Student: An asparagine on a loop of this Blautia acyltransferase touches both chains of an antibody Fv.

The target sequence is: MIELADNVRLSFNVTFVTHDGGTWAFRDNKRYADVIRYGKIYVGEHTFIGTGVIIMPGVTIGKRCVIGAGAVITRDIPANSVAVGVPAKVISTTEQYAEKCLKEQRTYNKEEYLRDKRKYLLEWLK

The starting antibody is: VH: QVQLQQSGAELVKPGASVKLSCKASGYDFTKYEENWVRQRPEQGLEWIGWIWPKTGKIQYNEKFKGKATLTTDTSSSTAYMQLSRLTSEDSAVYFCARNDDSDALSYWGQGTLVTVSA VL: DIVMTQSPATLSVTPGDRVSLSCRASQSIHGFIHWYQQKSHESPRLLIKYAKLLASGIPSRFSGSGSGSDFTLSINSVEPEDVGVYYCQNVYDPPYTFGAGTKLELK

The two are predicted to dock like this:
Amino acid sequence: MIELADNVRLSFNVTFVTHDGGTWAFRDNKRYADVIRYGKIYVGEHTFIGTGVIIMPGVTIGKRCVIGAGAVITRDIPANSVAVGVPAKVISTTEQYAEKCLKEQRTYNKEEYLRDKRKYLLEWLK
Amino acid sequence: QVQLQQSGAELVKPGASVKLSCKASGYDFTKYEENWVRQRPEQGLEWIGWIWPKTGKIQYNEKFKGKATLTTDTSSSTAYMQLSRLTSEDSAVYFCARNDDSDALSYWGQGTLVTVSA
Amino acid sequence: DIVMTQSPATLSVTPGDRVSLSCRASQSIHGFIHWYQQKSHESPRLLIKYAKLLASGIPSRFSGSGSGSDFTLSINSVEPEDVGVYYCQNVYDPPYTFGAGTKLELK
């Protein structure tokens, strides 16, 4: 029904939808009386699922994905993808996202280093 | 270490079917997708589809639906592709290939030549 | 279907040349592209993953660049063993189509 591979991380309020309740609207018609929709959900290893994500039936999310908060996953997400939105769309590779984060970390570290250096020099002058 | 050993060349008549095999070794067969790729003479590569033994999930290139049928036998670590209603346009080399964690085709079989001739 | 257009169709080079092979997707695929090399009578060999990542065992003279819909494979100093056909592959949305290939040959 639901399978999470190794090192999958879930944030808060992640919803796994394994049945399509919408079939209720037409199951009283004899033509559709036996229609039942189930969908196994699989999440690949090392994938992060953000807060409030909803995953629809039958979805496979690949390895090493980053699923943005509030996304509604209606289709399979290939490995190494950053996906966001309702319905979720892939907007970059995980590597592209990691490189962006690394750039931002380096910039932050430089600014923090310069701040600390100034503080250190002020202590030395004391 | 990782190896994909494909079955031997096939000479078949138009209208027949053929079943190609790809035996995997050196890894957990169920953890990766087995892809199939066609290469016709003097032409490039065409993606046919993949099958994932762990779940049985298959994705076909729409162009090959009805032509190719993908199956696996996990007990023998073997992937199969059946090609149906063969015509001369199906004469080609057929590769199997395993993905890696990036969904790149990092391991390839040696290819199986299929020749369709009256 | 996403169409991958490779150019040039054939590139004649002298060992030591720096060369660039182009691949253009019919829509943005962000960075969801892989590159392969196929030498005569061999199976394809993975070169570059996700536009830029060198596959294991590939010499550093190979590199990849681009994002969106325009991608480039570069060889900074061609060696005789680099002769072959180079394919790009869309891996953003199925079907996972290949380009028609660029044939790299010696003058």

How do they meet?

Tutor: That asparagine is target N80, hydrogen-bonded to light Y50 and the backbone of heavy D101. Light H30, F32 and Y92 cover the target strand from V90 to T93. Heavy W52 rests against target Y42, while heavy K54, K57 and D101 form salt bridges with target E3, D76 and K63, respectively. Numbering runs sequentially along each chain. All structures and outcomes here are computed, not measured.

Student: Is the first mutation, heavy D103E, likely to hurt the interaction?

Tutor: Yes, it is predicted to. This CDR-H3 aspartate hydrogen-bonds to the backbone of target A79, whereas the glutamate has no reliable placement. The charge is unchanged, so the extra carbon may spoil the fit. The starting design remains the parent sequence, the best so far, on which each round builds.

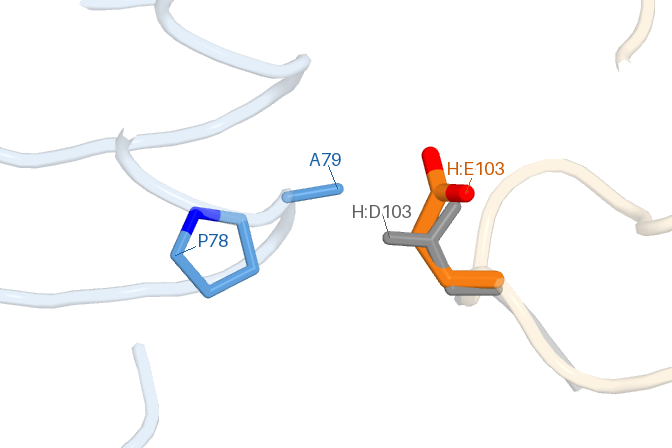
Heavy D103E is shown with the old side chain in gray, the new one in orange, and target P78 and A79 in blue. Only one of the repeated predictions is pictured each time, with dashes for its possible hydrogen bonds; the text goes by what most predictions agree on, which may be fewer bonds.

Student: Is heavy S102D bad news for binding?

Tutor: No, good news: predicted binding rises sharply. The CDR-H3 serine only grazes target N80. Aspartate hydrogen-bonds to it and forms a salt bridge with target R64, so a carboxylate seems well matched to these two donors. The backbone of heavy D101 also gains a hydrogen bond to R64, while light L53 loses touch with target E95. The mutation joins the parent sequence.

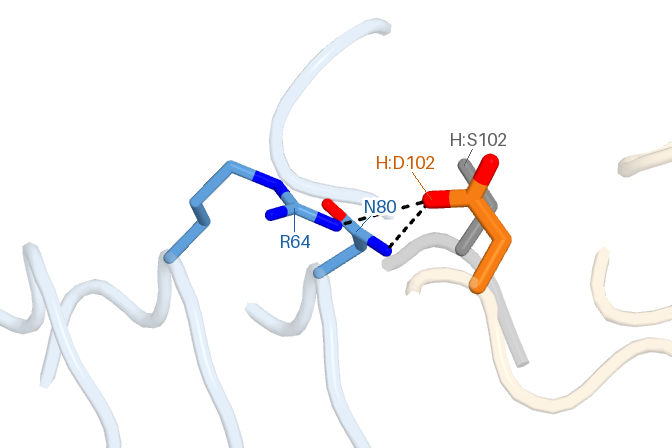
Heavy S102D is shown with target R64 and N80.

Student: If light Y50Q and Y92F are made together, does binding suffer?

Tutor: Yes, predicted binding suffers badly, and the pair is dropped. In CDR-L2, Y50 lies against target N80 and hydrogen-bonds to it; in CDR-L3, Y92 touches target V90 and bonds to its backbone. The mutations remove a ring from one and a hydroxyl from the other, but neither replacement is placed reliably, and their effects cannot be separated.

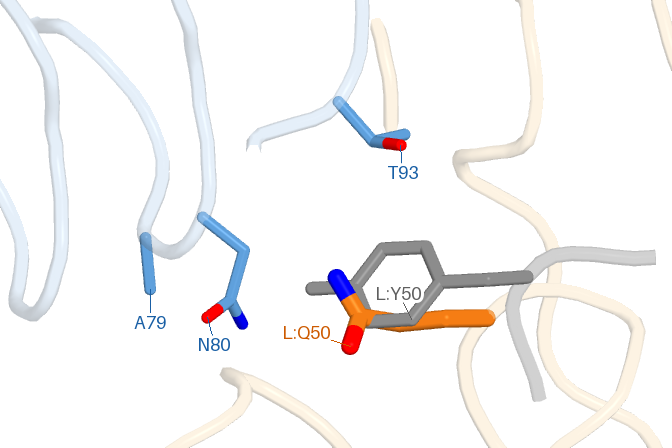
Light Y50Q is shown with target A79, N80 and T93.

Student: Does heavy T55I make this a weaker binder?

Tutor: Not weaker; it is predicted to be stronger. The CDR-H2 threonine has no lasting contact, while isoleucine nestles against target K40 and Y42. Its larger nonpolar surface probably suits the lysine's carbon chain and the tyrosine's ring. It is carried forward.

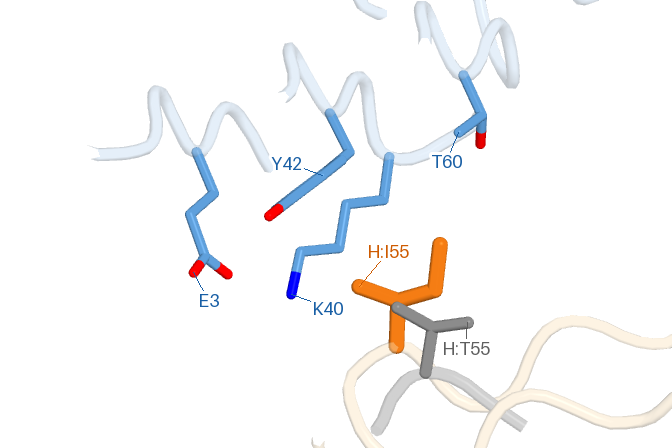
Heavy T55I is shown with target E3, K40, Y42 and T60.

Student: What is your best estimate for heavy D102H: does it strengthen, weaken or preserve binding?

Tutor: It weakens binding, by this prediction. The aspartate's hydrogen bond to target N80 gives way to a faint touch, although the backbone of heavy D101 picks up a bond to N80. A bulkier, mostly neutral ring seems a poor substitute for the carboxylate, so aspartate stays.

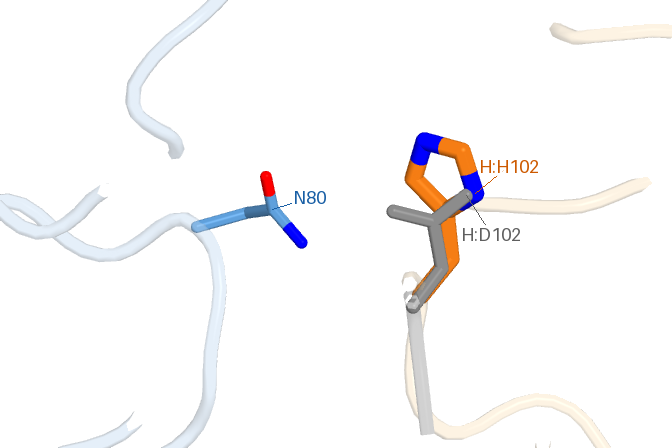
Heavy D102H is shown with target N80.

Student: Is heavy E33Y likely to hurt the interaction?

Tutor: No, the predicted interaction stays about the same. The CDR-H1 glutamate has no consistent contact. Tyrosine just brushes target T60, and heavy I55 loses its contact with target Y42. The ring apparently finds little to hold, and the parent sequence is unchanged.

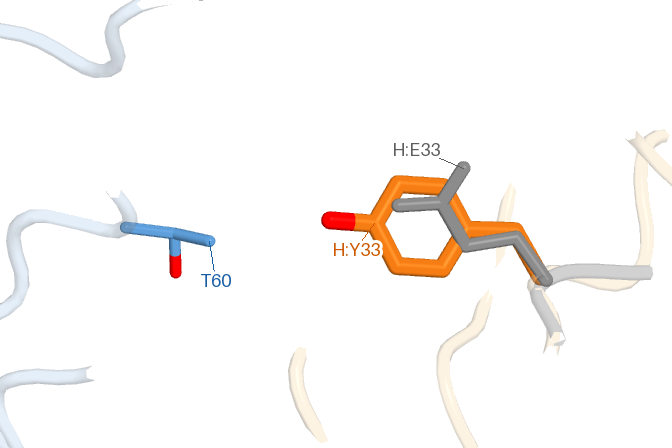
Heavy E33Y is shown with target T60.

Student: Are heavy I55P and light F32D together bad news?

Tutor: Yes, modelled binding suffers greatly, and neither is kept. Heavy I55 lies against target K40 and Y42, and light F32, in CDR-L1, spans target P78, S81, V90, S92 and T93. Neither new residue has a dependable position. Proline may distort its loop, and aspartate may be costly to bury, but this round cannot divide the blame.

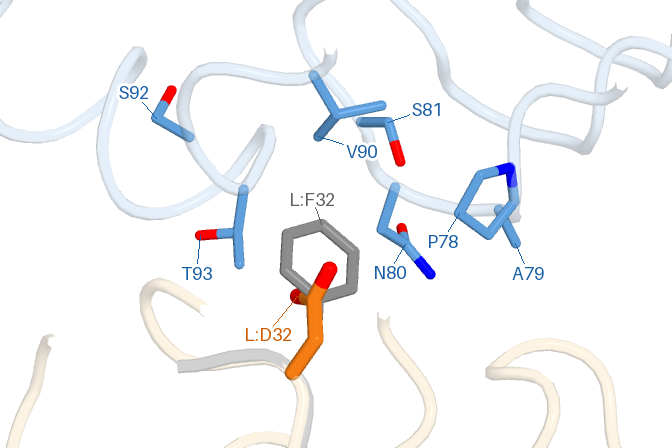
Light F32D, with the variant laid onto the earlier design's pose, is shown with target residues including P78, S81, V90, S92 and T93.

Student: With light H30N and Y50R, does binding suffer?

Tutor: Yes, it is predicted to suffer severely. In CDR-L1, H30 rests on target I91 and makes hydrogen bonds with I91 and Q96; asparagine instead bonds to the backbone of target V90. Arginine at light 50 still touches target N80, but trades the hydrogen bond for a salt bridge with target E95. That new bridge does not rescue the pair, and either mutation could be responsible. Both are dropped.

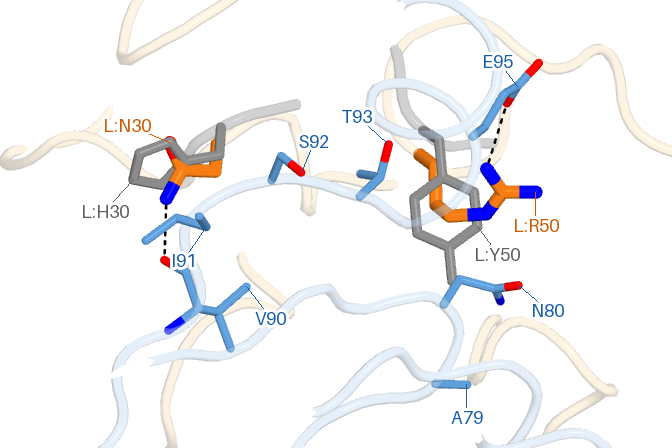
Light H30N and Y50R are shown with target residues including N80, V90, I91 and E95.

Student: Does heavy E34I make the binder weaker?

Tutor: Not weaker, just about equivalent in the prediction. Neither residue at this CDR-H1 position keeps contact with the target, which may explain why removing a charge matters so little. The parent sequence keeps glutamate.

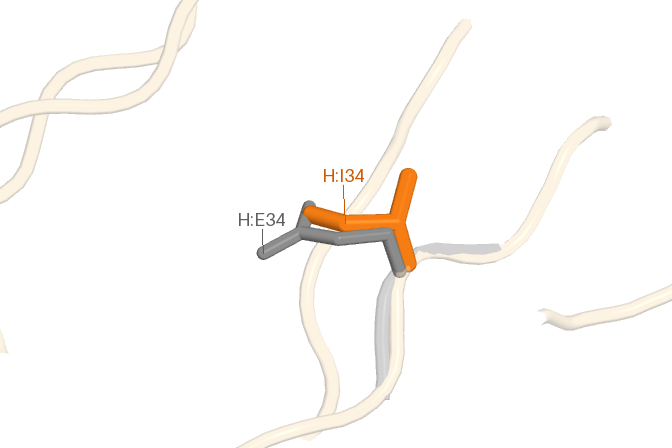
Heavy E34I is shown with no target residue close enough to draw.

Student: Does light Y92S strengthen, weaken or preserve binding?

Tutor: It weakens it, by the computed estimate. Tyrosine's packing and hydrogen bond at target V90 disappear, and serine merely skims target P78, probably being too small to fill the space. Light H30 also loses its backbone hydrogen bond to target Q96, and light D93 its salt bridge with target R75. Serine is not adopted.

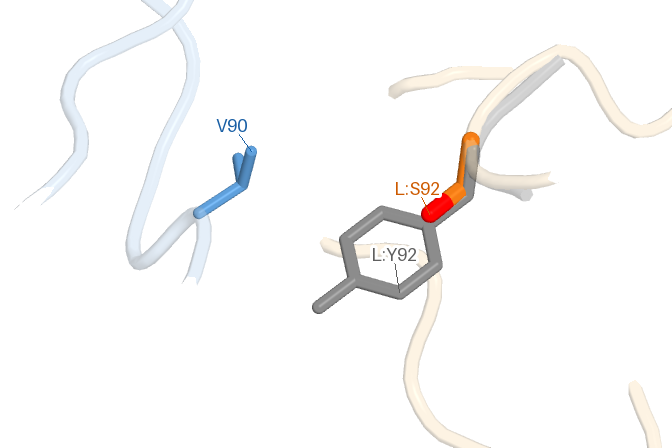
Light Y92S is shown with target V90.

Student: Is light G31H likely to hurt?

Tutor: Yes, it is expected to hurt binding. The CDR-L1 glycine hardly reaches target Q96, whereas histidine packs against it and forms a hydrogen bond. However, light H30 loses its own bond to Q96, and heavy D101 its packing against target K63. The added side chain may shift the antibody at a cost exceeding the local gain. Glycine stays.

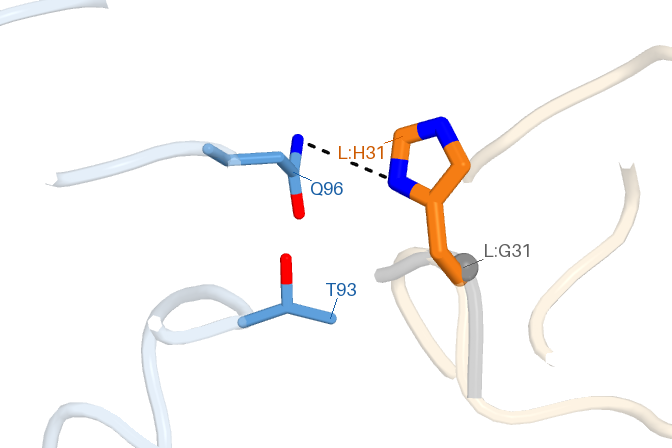
Light G31H is shown with target T93 and Q96.

Student: Is light F32R with light Y92F bad news?

Tutor: Yes, predicted binding falls steeply, so both are discarded. In the parent sequence, these two rings share target V90, with F32 also covering the surrounding patch. Neither replacement can be positioned with confidence. A charged arginine plausibly suits that uncharged patch poorly, but its effect is not isolated from Y92F.

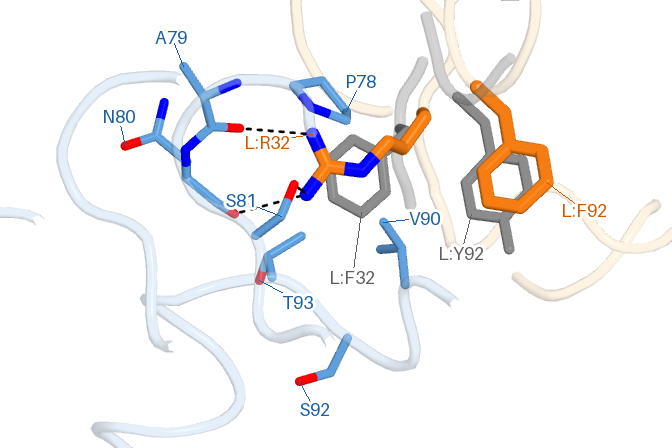
Light F32R and Y92F are shown with target residues including P78, S81, V90, S92 and T93.

Student: If heavy K31L and light P94A are made, does binding suffer?

Tutor: Yes, computed binding suffers, and the pair is left behind. These CDR-H1 and CDR-L3 positions have no stable contact with the target before or after, so the contacts do not explain the result.

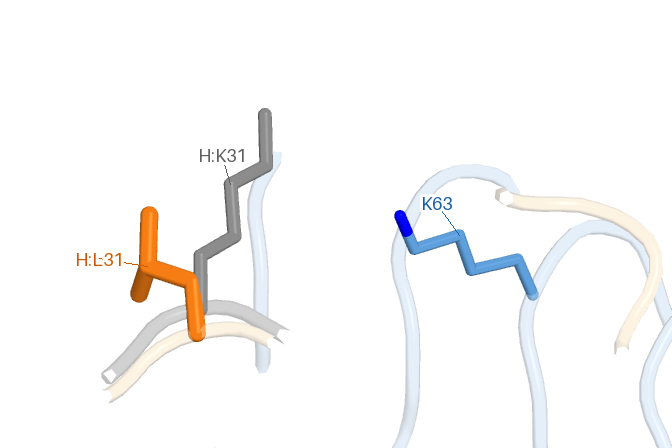
Heavy K31L is shown with target K63.

Student: Does heavy D101Y make a weaker binder?

Tutor: Yes, a far weaker one in the prediction. The CDR-H3 aspartate both lies against target K63 and pairs with its charge, while tyrosine keeps only the packing. Hydrogen bonds from heavy D103 to target A79 and light H30 to target Q96 also vanish. Lost charge and added bulk may both contribute. Aspartate remains.

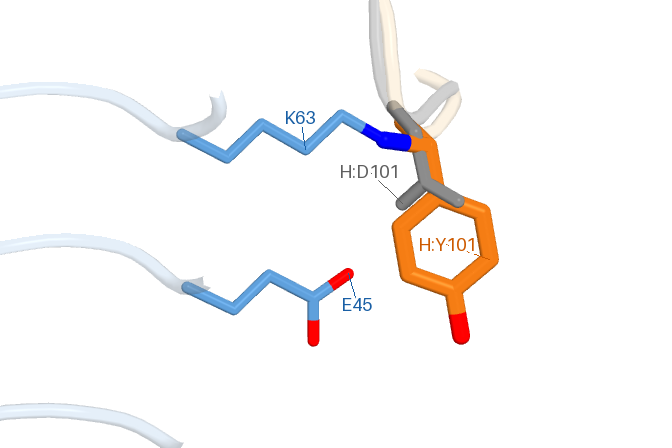
Heavy D101Y is shown with target E45 and K63.

Student: Would you expect light Y92R to strengthen, weaken or preserve binding?

Tutor: To weaken it, by this prediction. Arginine gives up tyrosine's hold on target V90 and scarcely meets target P78. Light H30 gains contact with target S92, and light F32 with target N80, but H30 loses its bond to target Q96. A charged side chain seems a poor partner for valine, and the parent sequence stands.

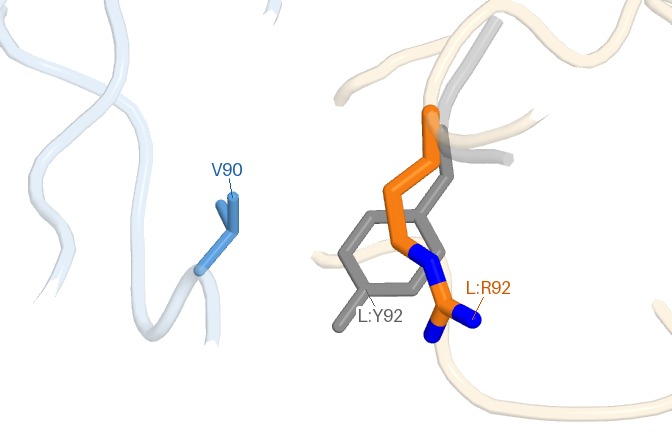
Light Y92R is shown with target V90.

Student: Is light F32Y likely to hurt the interaction?

Tutor: Yes, the predicted harm is large. Phenylalanine fits among target P78, S81, V90, S92 and T93, while tyrosine has no trustworthy placement. There may be no room for its hydroxyl, although the uncertain structure cannot confirm that. Phenylalanine is retained.

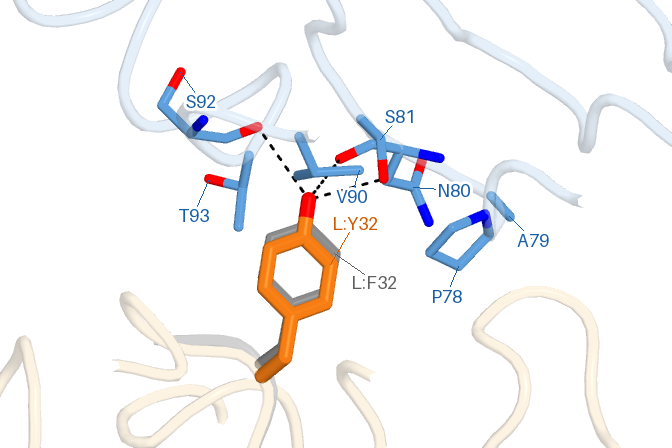
Light F32Y is shown with target residues including P78, S81, V90, S92 and T93.

Student: Are heavy K54R and light Y92L bad news for binding?

Tutor: No, good news: predicted binding rises, and both enter the parent sequence. In CDR-H2, arginine keeps lysine's salt bridge with target E3 but not its contact with target Y42. Leucine still rests against target V90, without tyrosine's hydrogen bond. Light H30 gains packing against target V90 and S92, and light F32 against target N80, while the links from light H30 to target Q96 and light D93 to target R75 are lost. Closer light-chain packing may help, but neither mutation can take the credit alone.

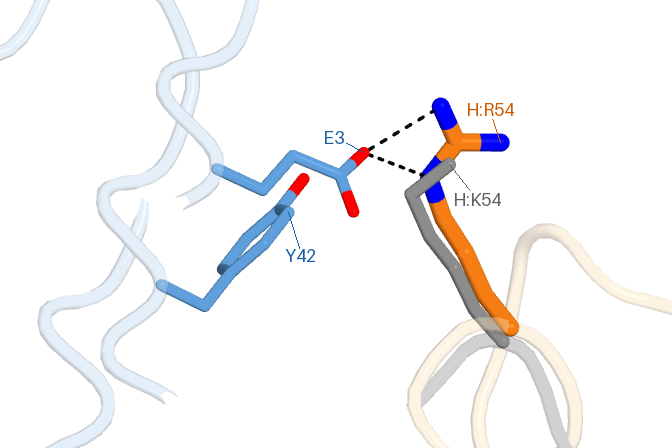
Heavy K54R is shown with target E3 and Y42.

Student: Which design comes out best overall?

Tutor: That last one, carrying heavy K54R, T55I and S102D with light Y92L. It is predicted to bind far better than the start, with moderate confidence in its modelled interface.

Its sequence is: VH: QVQLQQSGAELVKPGASVKLSCKASGYDFTKYEENWVRQRPEQGLEWIGWIWPRIGKIQYNEKFKGKATLTTDTSSSTAYMQLSRLTSEDSAVYFCARNDDDDALSYWGQGTLVTVSA VL: DIVMTQSPATLSVTPGDRVSLSCRASQSIHGFIHWYQQKSHESPRLLIKYAKLLASGIPSRFSGSGSGSDFTLSINSVEPEDVGVYYCQNVLDPPYTFGAGTKLELK

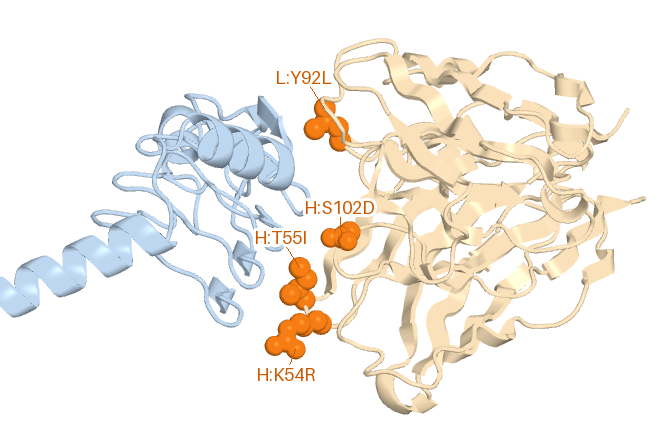
The whole final complex is shown with the target in pale blue, the binder in pale orange, and side chains that differ from the start as orange spheres.

Student: So what does this target want from a binder?

Tutor: The predictions favor short acidic side chains in CDR-H3: heavy D101 for target K63, heavy D102 for target R64 and N80, and heavy D103 for the backbone of target A79. In CDR-H2, they favor nonpolar bulk at heavy 55 against target K40 and Y42. Beside it, the best design keeps heavy W52 and positive charges at heavy 54 and 57, facing target E3 and D76, though no round tests their removal.

On the light chain, they favor phenylalanine at 32, glycine at 31, and a side chain at 92 that packs against target V90, such as leucine or tyrosine. Light H30 and Y50 look worth keeping, on evidence from paired mutations only. They argue against lengthening or neutralizing those CDR-H3 aspartates, putting serine or arginine at light 92, or adding even a hydroxyl to light F32.